# Tuning a nanobody against a Denitrovibrio PAS domain-containing protein

The target, a PAS domain-containing protein from Denitrovibrio (possibly just one domain of it): MDDVCGAMVQMDLDGRIISWNQSAENILGFKEEEVLGINGVQNIFVNNVGDEDMLDVAKTGEVYYSFESYVRNSNGEMQPVALVTSPISDEEGTVTGVTILISNILLI

The starting nanobody: EVQLVESGGGLVQAGGSLRLFCAASGFTSDYLLTAWLRQAPGKRREWVALIQEDGKTKYADSVKDRFTISRDNAKNTVSLQMNSLKPEDTAIYFCARLDGIGRVLWGQGTQVTVSS

Folding the sequences together gives this model.
Amino acid sequence: MDDVCGAMVQMDLDGRIISWNQSAENILGFKEEEVLGINGVQNIFVNNVGDEDMLDVAKTGEVYYSFESYVRNSNGEMQPVALVTSPISDEEGTVTGVTILISNILLI
Amino acid sequence: EVQLVESGGGLVQAGGSLRLFCAASGFTSDYLLTAWLRQAPGKRREWVALIQEDGKTKYADSVKDRFTISRDNAKNTVSLQMNSLKPEDTAIYFCARLDGIGRVLWGQGTQVTVSS
């Protein structure tokens, strides 16, 4: 799917990837079947110095915003991105995971 | 389509102040944040400040307490007040907007030069 939406990734609260859209493949280079079930925090969304943990923020029900984050792409490169991480809640209001909007901020 | 246009750059002596403006032309759609970044000669582009859609602001440590980002929704502008400027603040300053579908829109940049 070649739509203009940014990369959309869903993870559970343990950081395991549960969805990976076409834009995520285009921006980061991994196909969905390569990353489903893999721990995204350990392999893709590696911690950045000075940033709050996006899963810890989501567990409080808050949205995490970062314009200066880095993710590992399929070439092994650390790629600068903007992240907006929103909690996923069940029908009882309990946070069960996160949706991550990822935007490439490389210019040039 | 929204275009971002920066203005307010120029030459200023160390210790001085400048105010940059980022104006969005065209229709306004939902956006999540507007940010200022800068790129000094020979250096990577670095983040400076941002303002979220709810008005919360964040600053890089290098500019904290000297720079203030603010928004005027009636004029569809975001500004950056830069006080106590230093020669190391010399750079091309860019504004960028992250919209609700994950696109980053960039302005063309405005030069700020701080002479010692």
């Amino acid at each position: 799917m070649d739509d203009v939406c940014g990369a959309m990734v869903q993870m559970d609260l343990d950081g395991r990837i549960i969805s990976w859209n076409q834009s995520a493949e285009n921006i980061l280079g991994f196909k969905e079947e390569e990353v489903l079930g893999i721990n995204g925090v350990q392999n893709i969304f590696v911690n950045n110095v000075g940033d709050e943990d996006m899963l810890d923020v989501a567990k409080t029900g808050e949205v995490y915003y970062s314009f200066e984050s880095y993710v590992r792409n399929s070439n092994g490169e650390m790629q600068p991105v903007a992240l907006v991480t929103s909690p996923i809640s069940d029908e009882e209001g309990t946070v069960t995971g996160v949706t991550i909007l990822i935007s490439n901020i490389l210019l040039i | 389509e929204v275009q971002l246009v920066e203005s307010g750059g120029g030459l200023v002596q160390a210790g001085g102040s400048l105010r940059l403006f980022c104006a969005a032309s065209g229709f306004t759609s939902d956006y999540l944040l507007t940010a200022w970044l800068r790129q000094a000669p020979g250096k990577r582009r670095e983040w400076v400040a941002l303002i979220q859609e709810d008005g919360k602001t964040k600053y890089a440590d290098s500019v904290k307490d000297r720079f203030t980002i603010s928004r005027d929704n009636a004029k569809n502008t975001v500004s950056l007040q830069m006080n106590s400027l230093k020669p190391e603040d010399t750079a091309i300053y860019f504004c960028a907007r992250l919209d609700g579908i994950g696109r980053v829109l960039w302005g063309q940049g405005t030069q700020v030069t701080v002479s010692s």

The site is a largely hydrophobic patch of target strands and loops, including Y65, F67, V84, S103 and I105. The nanobody meets it with all three CDR loops and some framework. Numbering runs sequentially along each chain, without an antibody scheme, and every swap is in the nanobody. All structures and binding outcomes here are model predictions, not laboratory measurements.

## L98Y and R103N

Q: What do L98Y and R103N do in CDR3?

A: Predicted binding is reduced. L98 only brushes target A82, V84 and S103, and R103 grazes target V4. The model cannot place the variant reliably, so it is unclear whether the added ring or the lost charge matters.

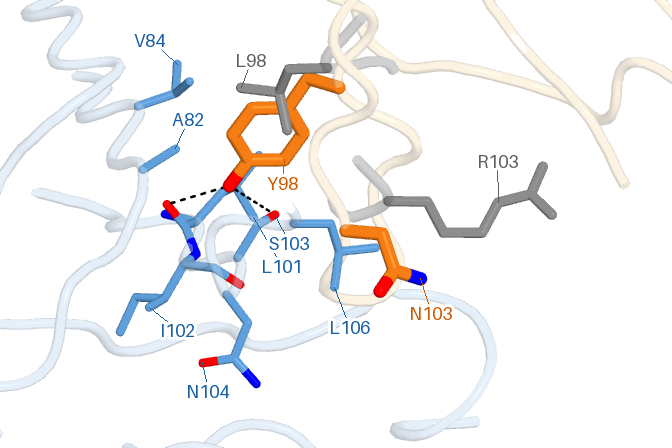
L98Y and R103N near target A82, V84 and S103, with old side chains gray, new ones orange and target residues blue. These views use one predicted model apiece and draw its polar contacts as dashes; the text counts only contacts that most of the models share.

## L98V and G102I

Q: How does CDR3 take to L98V and G102I?

A: The variant ranks lower. G102 had a backbone hydrogen bond to target S103, and the new pose is uncertain. Branched isoleucine may restrict a backbone that needs glycine's freedom, though shortening L98 could also contribute.

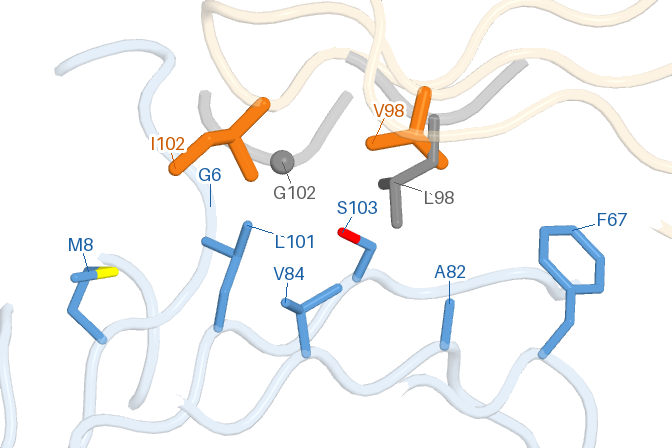
G102I and L98V, overlaid on the earlier pose, near target G6, V84, L101 and S103.

## Q52N and G102A

Q: What about two modest swaps, Q52N in CDR2 and G102A in CDR3?

A: By the model, this variant is less likely to bind, and it finds no settled position. Asparagine may fall short of target Y65, which Q52 rests against, or even a methyl group at 102 may disturb the bond to target S103.

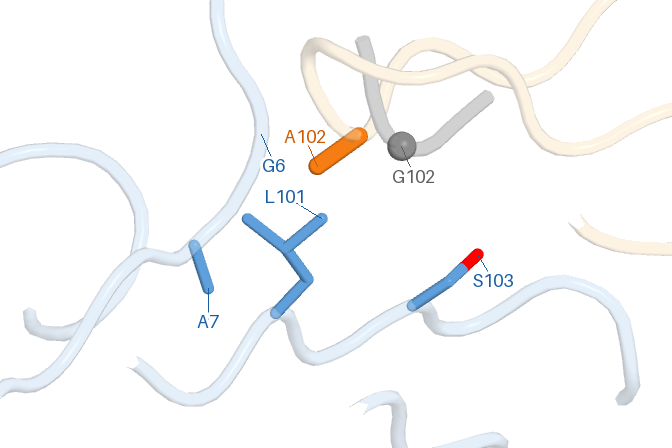
G102A beside target G6, A7, L101 and S103.

## L32W and E53M

Q: How do L32W in CDR1 and E53M in CDR2 fare?

A: Predicted binding drops. L32 sits against target V84, while E53 hardly reaches target Y65. Both swaps add hydrophobic surface, but with no dependable pose, nothing shows it being put to use.

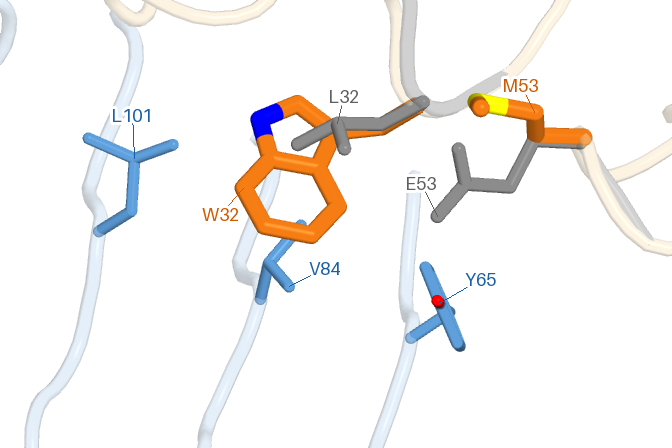
L32W and E53M, overlaid on the earlier pose, near target Y65, V84 and L101.

## L32I and D99Y

Q: What happens with L32I in CDR1 and D99Y in CDR3?

A: It ranks below the running best and cannot be placed with confidence. Isoleucine moves the branch point of the side chain facing target V84, and tyrosine replaces an acid that skims target L101. The old contacts do not single out a cause.

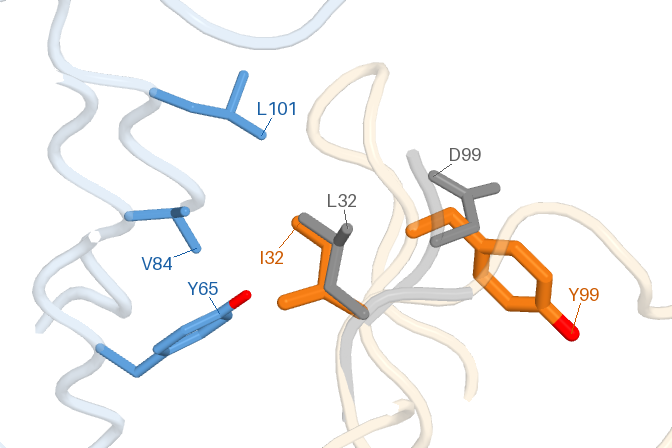
L32I and D99Y, overlaid on the earlier pose, near target Y65, V84 and L101.

## L32Y and L50D

Q: What comes of L32Y in CDR1 with L50D in CDR2?

A: Predicted binding is essentially unchanged, so the starting design stays. Y32 keeps target V84 and adds target Y65, while D50 largely lets go of target F67, a ring better suited to leucine.

The pose shifts. K58 trades its hydrogen bond to the target Y65 backbone for a salt bridge with target E68. L98 settles against target F67 and V84, but I101 loses its backbone bond to target G6. Gains and losses appear to cancel.

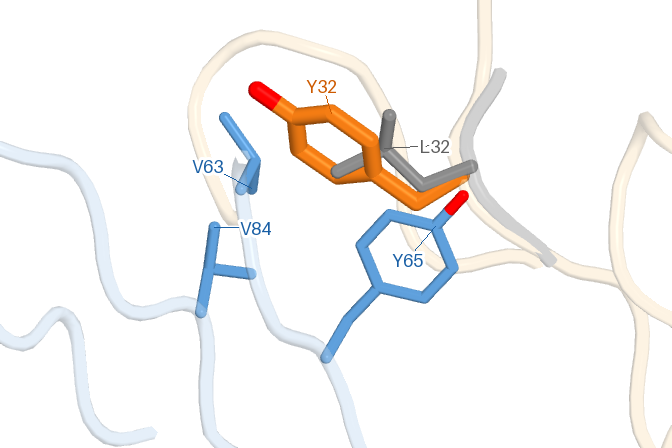
L32Y near target V63, Y65 and V84, with the old binder overlaid on the new pose.

## L33P and R103L

Q: Where do L33P in CDR1 and R103L in CDR3 lead?

A: To a lower rank and an unresolved pose. L33 lies against target F67, and proline both shortens that side chain and constrains the backbone. Removing the charge of R103, near target V4, is another possible cause.

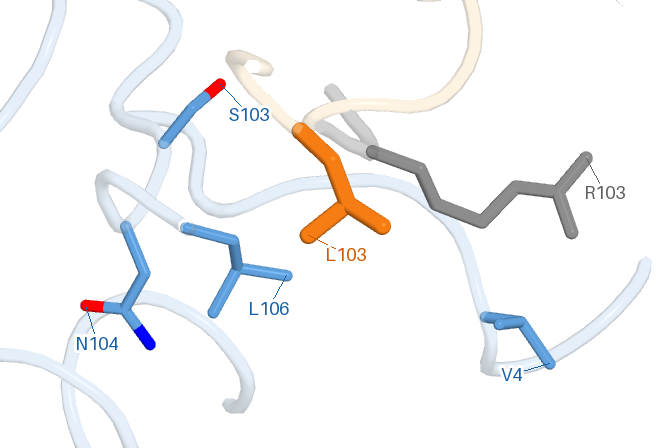
R103L with target V4, S103, N104 and L106.

## L32Y and I101T

Q: How does L32Y behave alongside I101T in CDR3?

A: The model finds binding less likely and offers no trustworthy pose. I101 bonds to target G6 through its backbone, which threonine could also do. Since Y32 is tolerated alongside D50, the loss of hydrophobic bulk at 101 is a suspect, though untested alone.

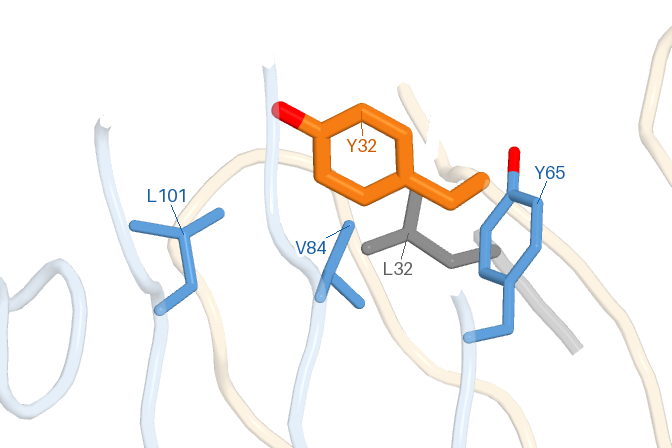
L32Y near target Y65, V84 and L101.

## R97A and V104T

Q: What is the effect of R97A and V104T in CDR3?

A: Predicted binding is improved, and this variant becomes the running best. R97 had no steady target contact, while A97 lightly touches target I105. V104 only brushed the target, but T104, similar in shape with a hydroxyl, hydrogen-bonds to target S103 and packs against target I105.

The nanobody also shifts. Framework L37 and W47 meet target L106, A35 and L37 leave target F67, and K58 gives up its bond to target Y65 to lie against F67. Either swap could be behind the gain.

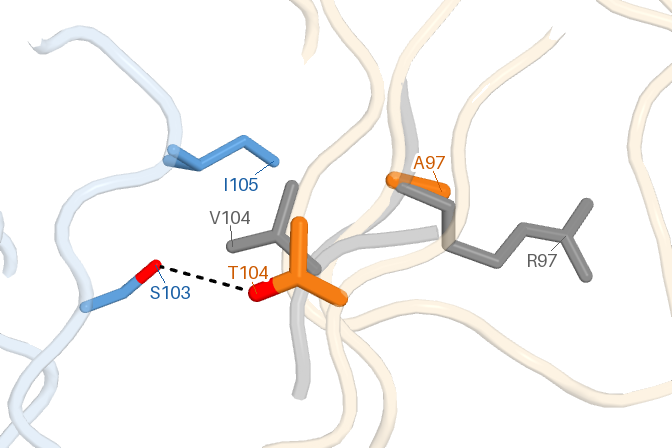
V104T and R97A by target S103 and I105, with the old binder overlaid on the new pose.

## E53G and T104L

Q: What follows from E53G in CDR2 and T104L in CDR3?

A: The variant ranks far lower, with no reliable pose. Leucine lacks the hydroxyl that bonds to target S103 and may fit poorly beside target I105. E53 has little contact to lose, but glycine could loosen CDR2.

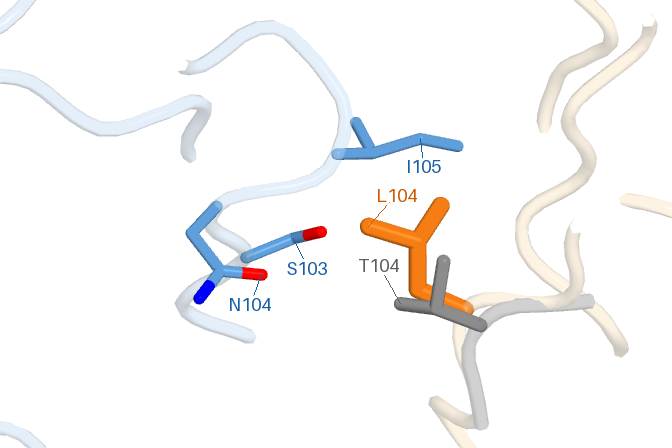
T104L, overlaid on the earlier pose, near target S103, N104 and I105.

## Q52I and K58M

Q: How does CDR2 respond to Q52I and K58M?

A: Predicted binding is sharply reduced, and the placement becomes uncertain. Q52 lies against target Y65 and F67, and K58 against F67. Hydrophobic replacements sound suitable for rings, but isoleucine has less reach, and methionine removes a positive charge near target E68.

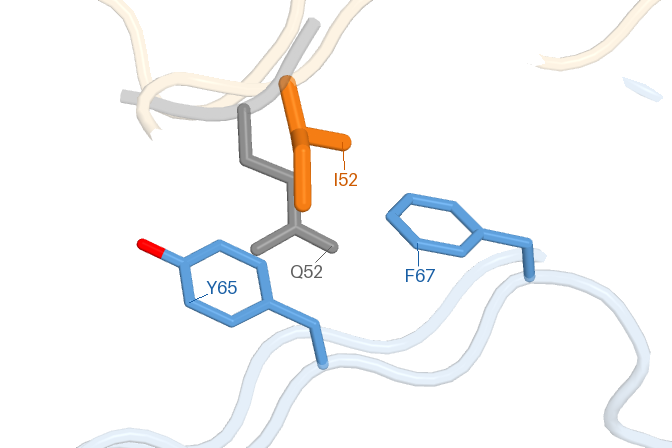
Q52I beside target Y65 and F67.

## L32Y and D99S

Q: What does L32Y do with D99S in CDR3?

A: This pair ranks lower, without a convincing pose. L32 had rested on target V84, and D99 scarcely touches target L101. The aspartate might help shape CDR3, but both swaps at 99 come with one at 32, so its role stays open.

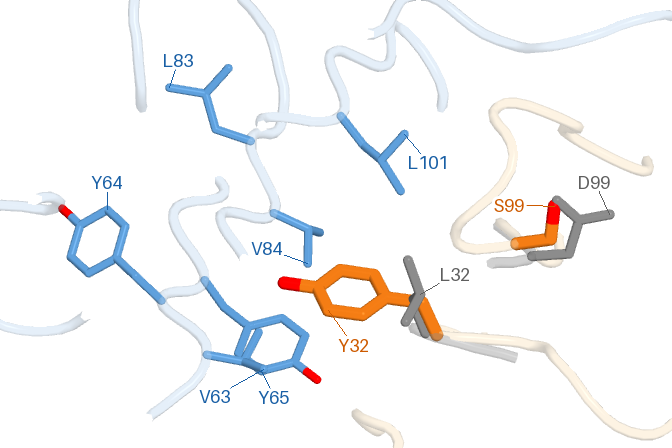
L32Y and D99S, overlaid on the earlier pose, near target Y65, V84 and L101.

## L33F and Q52R

Q: What about L33F in CDR1 and Q52R in CDR2?

A: The model rates this variant far more likely to bind, and it becomes the running best. Where L33 met only target F67, F33 also reaches target V84, I105 and L106, apparently filling a hydrophobic hollow. R52 keeps glutamine's contacts with target Y65 and F67, and its flat, charged tip suits aromatic rings.

The L32 backbone gains a hydrogen bond to target Y65, while K58 eases off target F67 and T104 loses its bond to target S103. F33 makes the more visible change, but neither swap is tested alone.

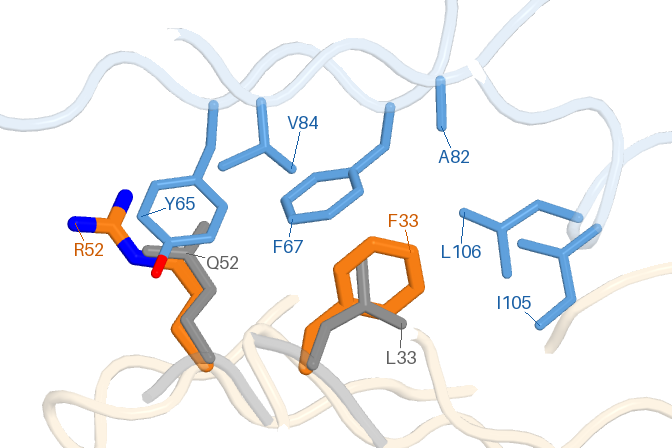
L33F and Q52R among target Y65, F67, V84, I105 and L106.

## K58D and L98D

Q: What happens with two aspartates, K58D in CDR2 and L98D in CDR3?

A: Predicted binding falls steeply, and no clear pose emerges. K58 sits loosely by target F67 and E68, where an acid could be repelled. L98 now packs against target S103, and burying a charge there would probably be costly.

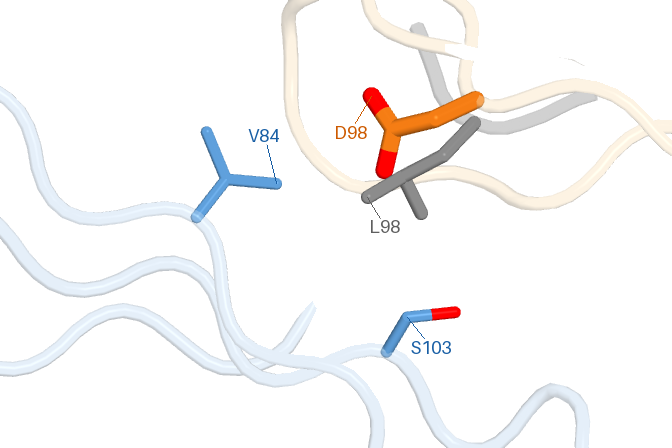
L98D near target V84 and S103.

## L32M and G100S

Q: How do L32M in CDR1 and G100S in CDR3 compare with the running best?

A: They rank higher and are carried forward. Flexible M32 preserves leucine's packing on target V84 and the backbone bond to target Y65. S100 grazes target L101, as glycine did, and now target M8 too.

The firmer gains are nearby: L98 packs against target L101, and I101 against target M8. Serine may steady the loop, or methionine may let it seat better.

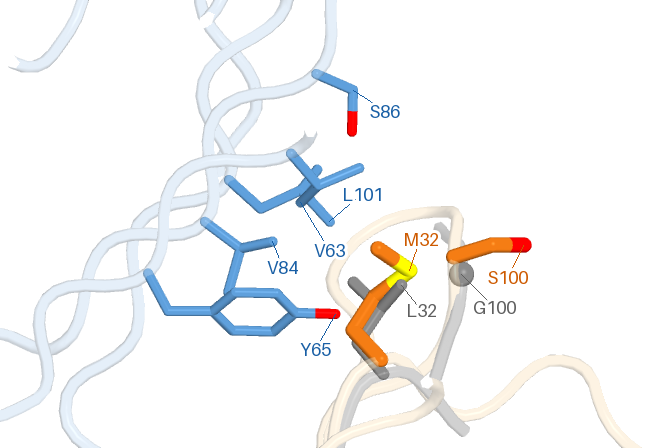
L32M and G100S with target Y65, V84, S86 and L101.

## F33E and T104V

Q: What do F33E in CDR1 and T104V in CDR3 bring?

A: A much lower rank, and no pose the model trusts. Glutamate puts a charge where F33 nestled among target F67, V84, I105 and L106. That seems the likelier cause, since valine resembles the threonine lying against target I105 and was present at the start.

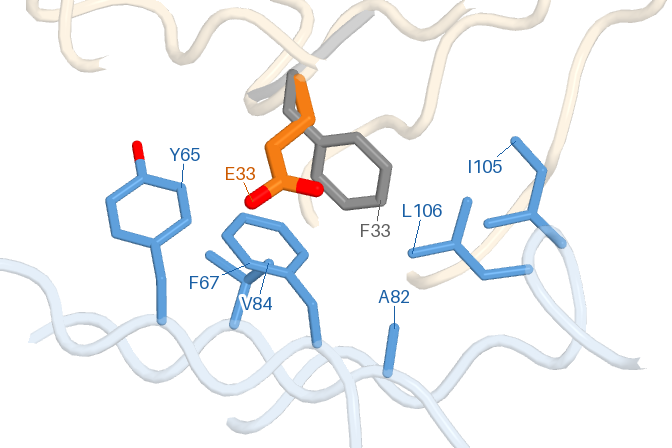
F33E, overlaid on the earlier pose, among target F67, V84, I105 and L106.

## R52K and G102N

Q: How does the design take R52K in CDR2 and G102N in CDR3?

A: It is far less likely to bind, by the model, and its position is unresolved. Lysine keeps the charge but lacks arginine's flat tip for target Y65 and F67. G102 by now only skims target G6, A7 and L101, yet every variant replacing it ranks lower. That hints at a need for glycine, though another swap is always present.

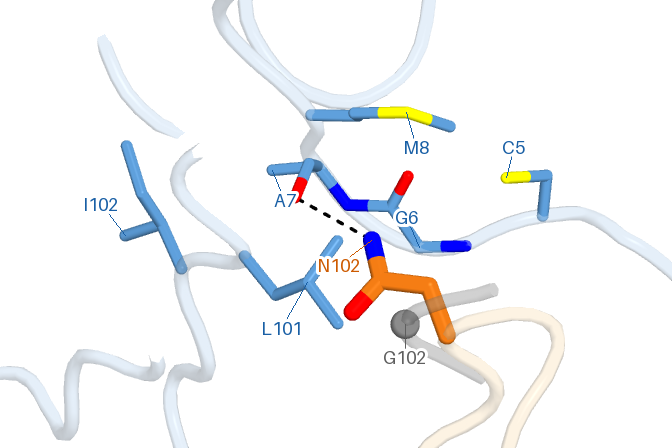
G102N near target G6, A7, M8 and L101.

## E53K and A97R

Q: What changes with E53K in CDR2 and A97R in CDR3?

A: Predicted binding holds about level, so the running best stays. Before and after, residue 53 just brushes target Y65 and residue 97 target I105. Both look peripheral here, and arginine's uneventful return suggests that A97 is not essential at this stage.

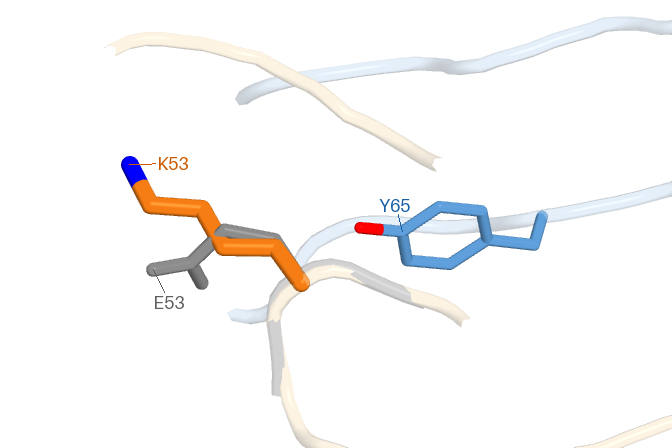
E53K beside target Y65.

## The best design overall

The best design carries L32M, L33F, Q52R, R97A, G100S and V104T. It ranks far above the start, with a confidently predicted interface.

Its sequence: EVQLVESGGGLVQAGGSLRLFCAASGFTSDYMFTAWLRQAPGKRREWVALIREDGKTKYADSVKDRFTISRDNAKNTVSLQMNSLKPEDTAIYFCAALDSIGRTLWGQGTQVTVSS

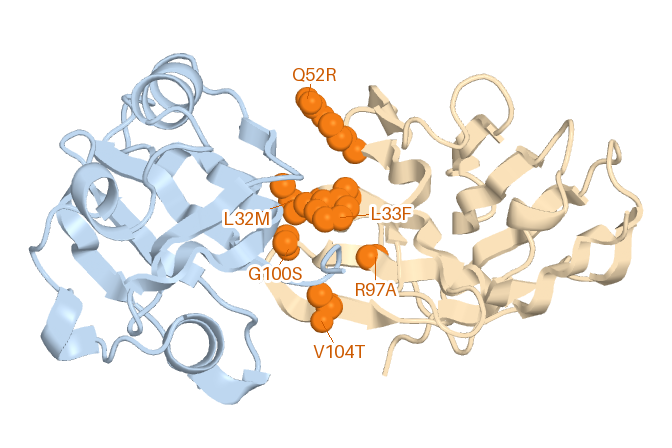
The final complex, with the target pale blue, the binder pale orange and side chains that differ from the start as orange spheres.

## What this target wants from a binder

The predictions favor an aromatic ring at binder position 33, spanning target F67, V84, I105 and L106. Around it, methionine or leucine at 32 covers target V84, and arginine at 52 lies against target Y65 and F67. L50 also meets target F67, and K58 forms a salt bridge with target E68 in the final model.

In CDR3, they favor hydrophobic L98 against target L101 and S103, and I101 against target C5 and M8, with its backbone bonded to target G6. R103 packs against target V4 and C5, while compact T104 joins A96 and W106 at target I105. Framework L37 and W47 cover target L106.

The predictions argue against acids at 33 or 98, an acid at 58 when paired with one at 98, a bulkier side chain at 104, and replacing G102 or R52. Positions 53 and 97 look more forgiving. Because every swap comes with a partner, these preferences remain inferences.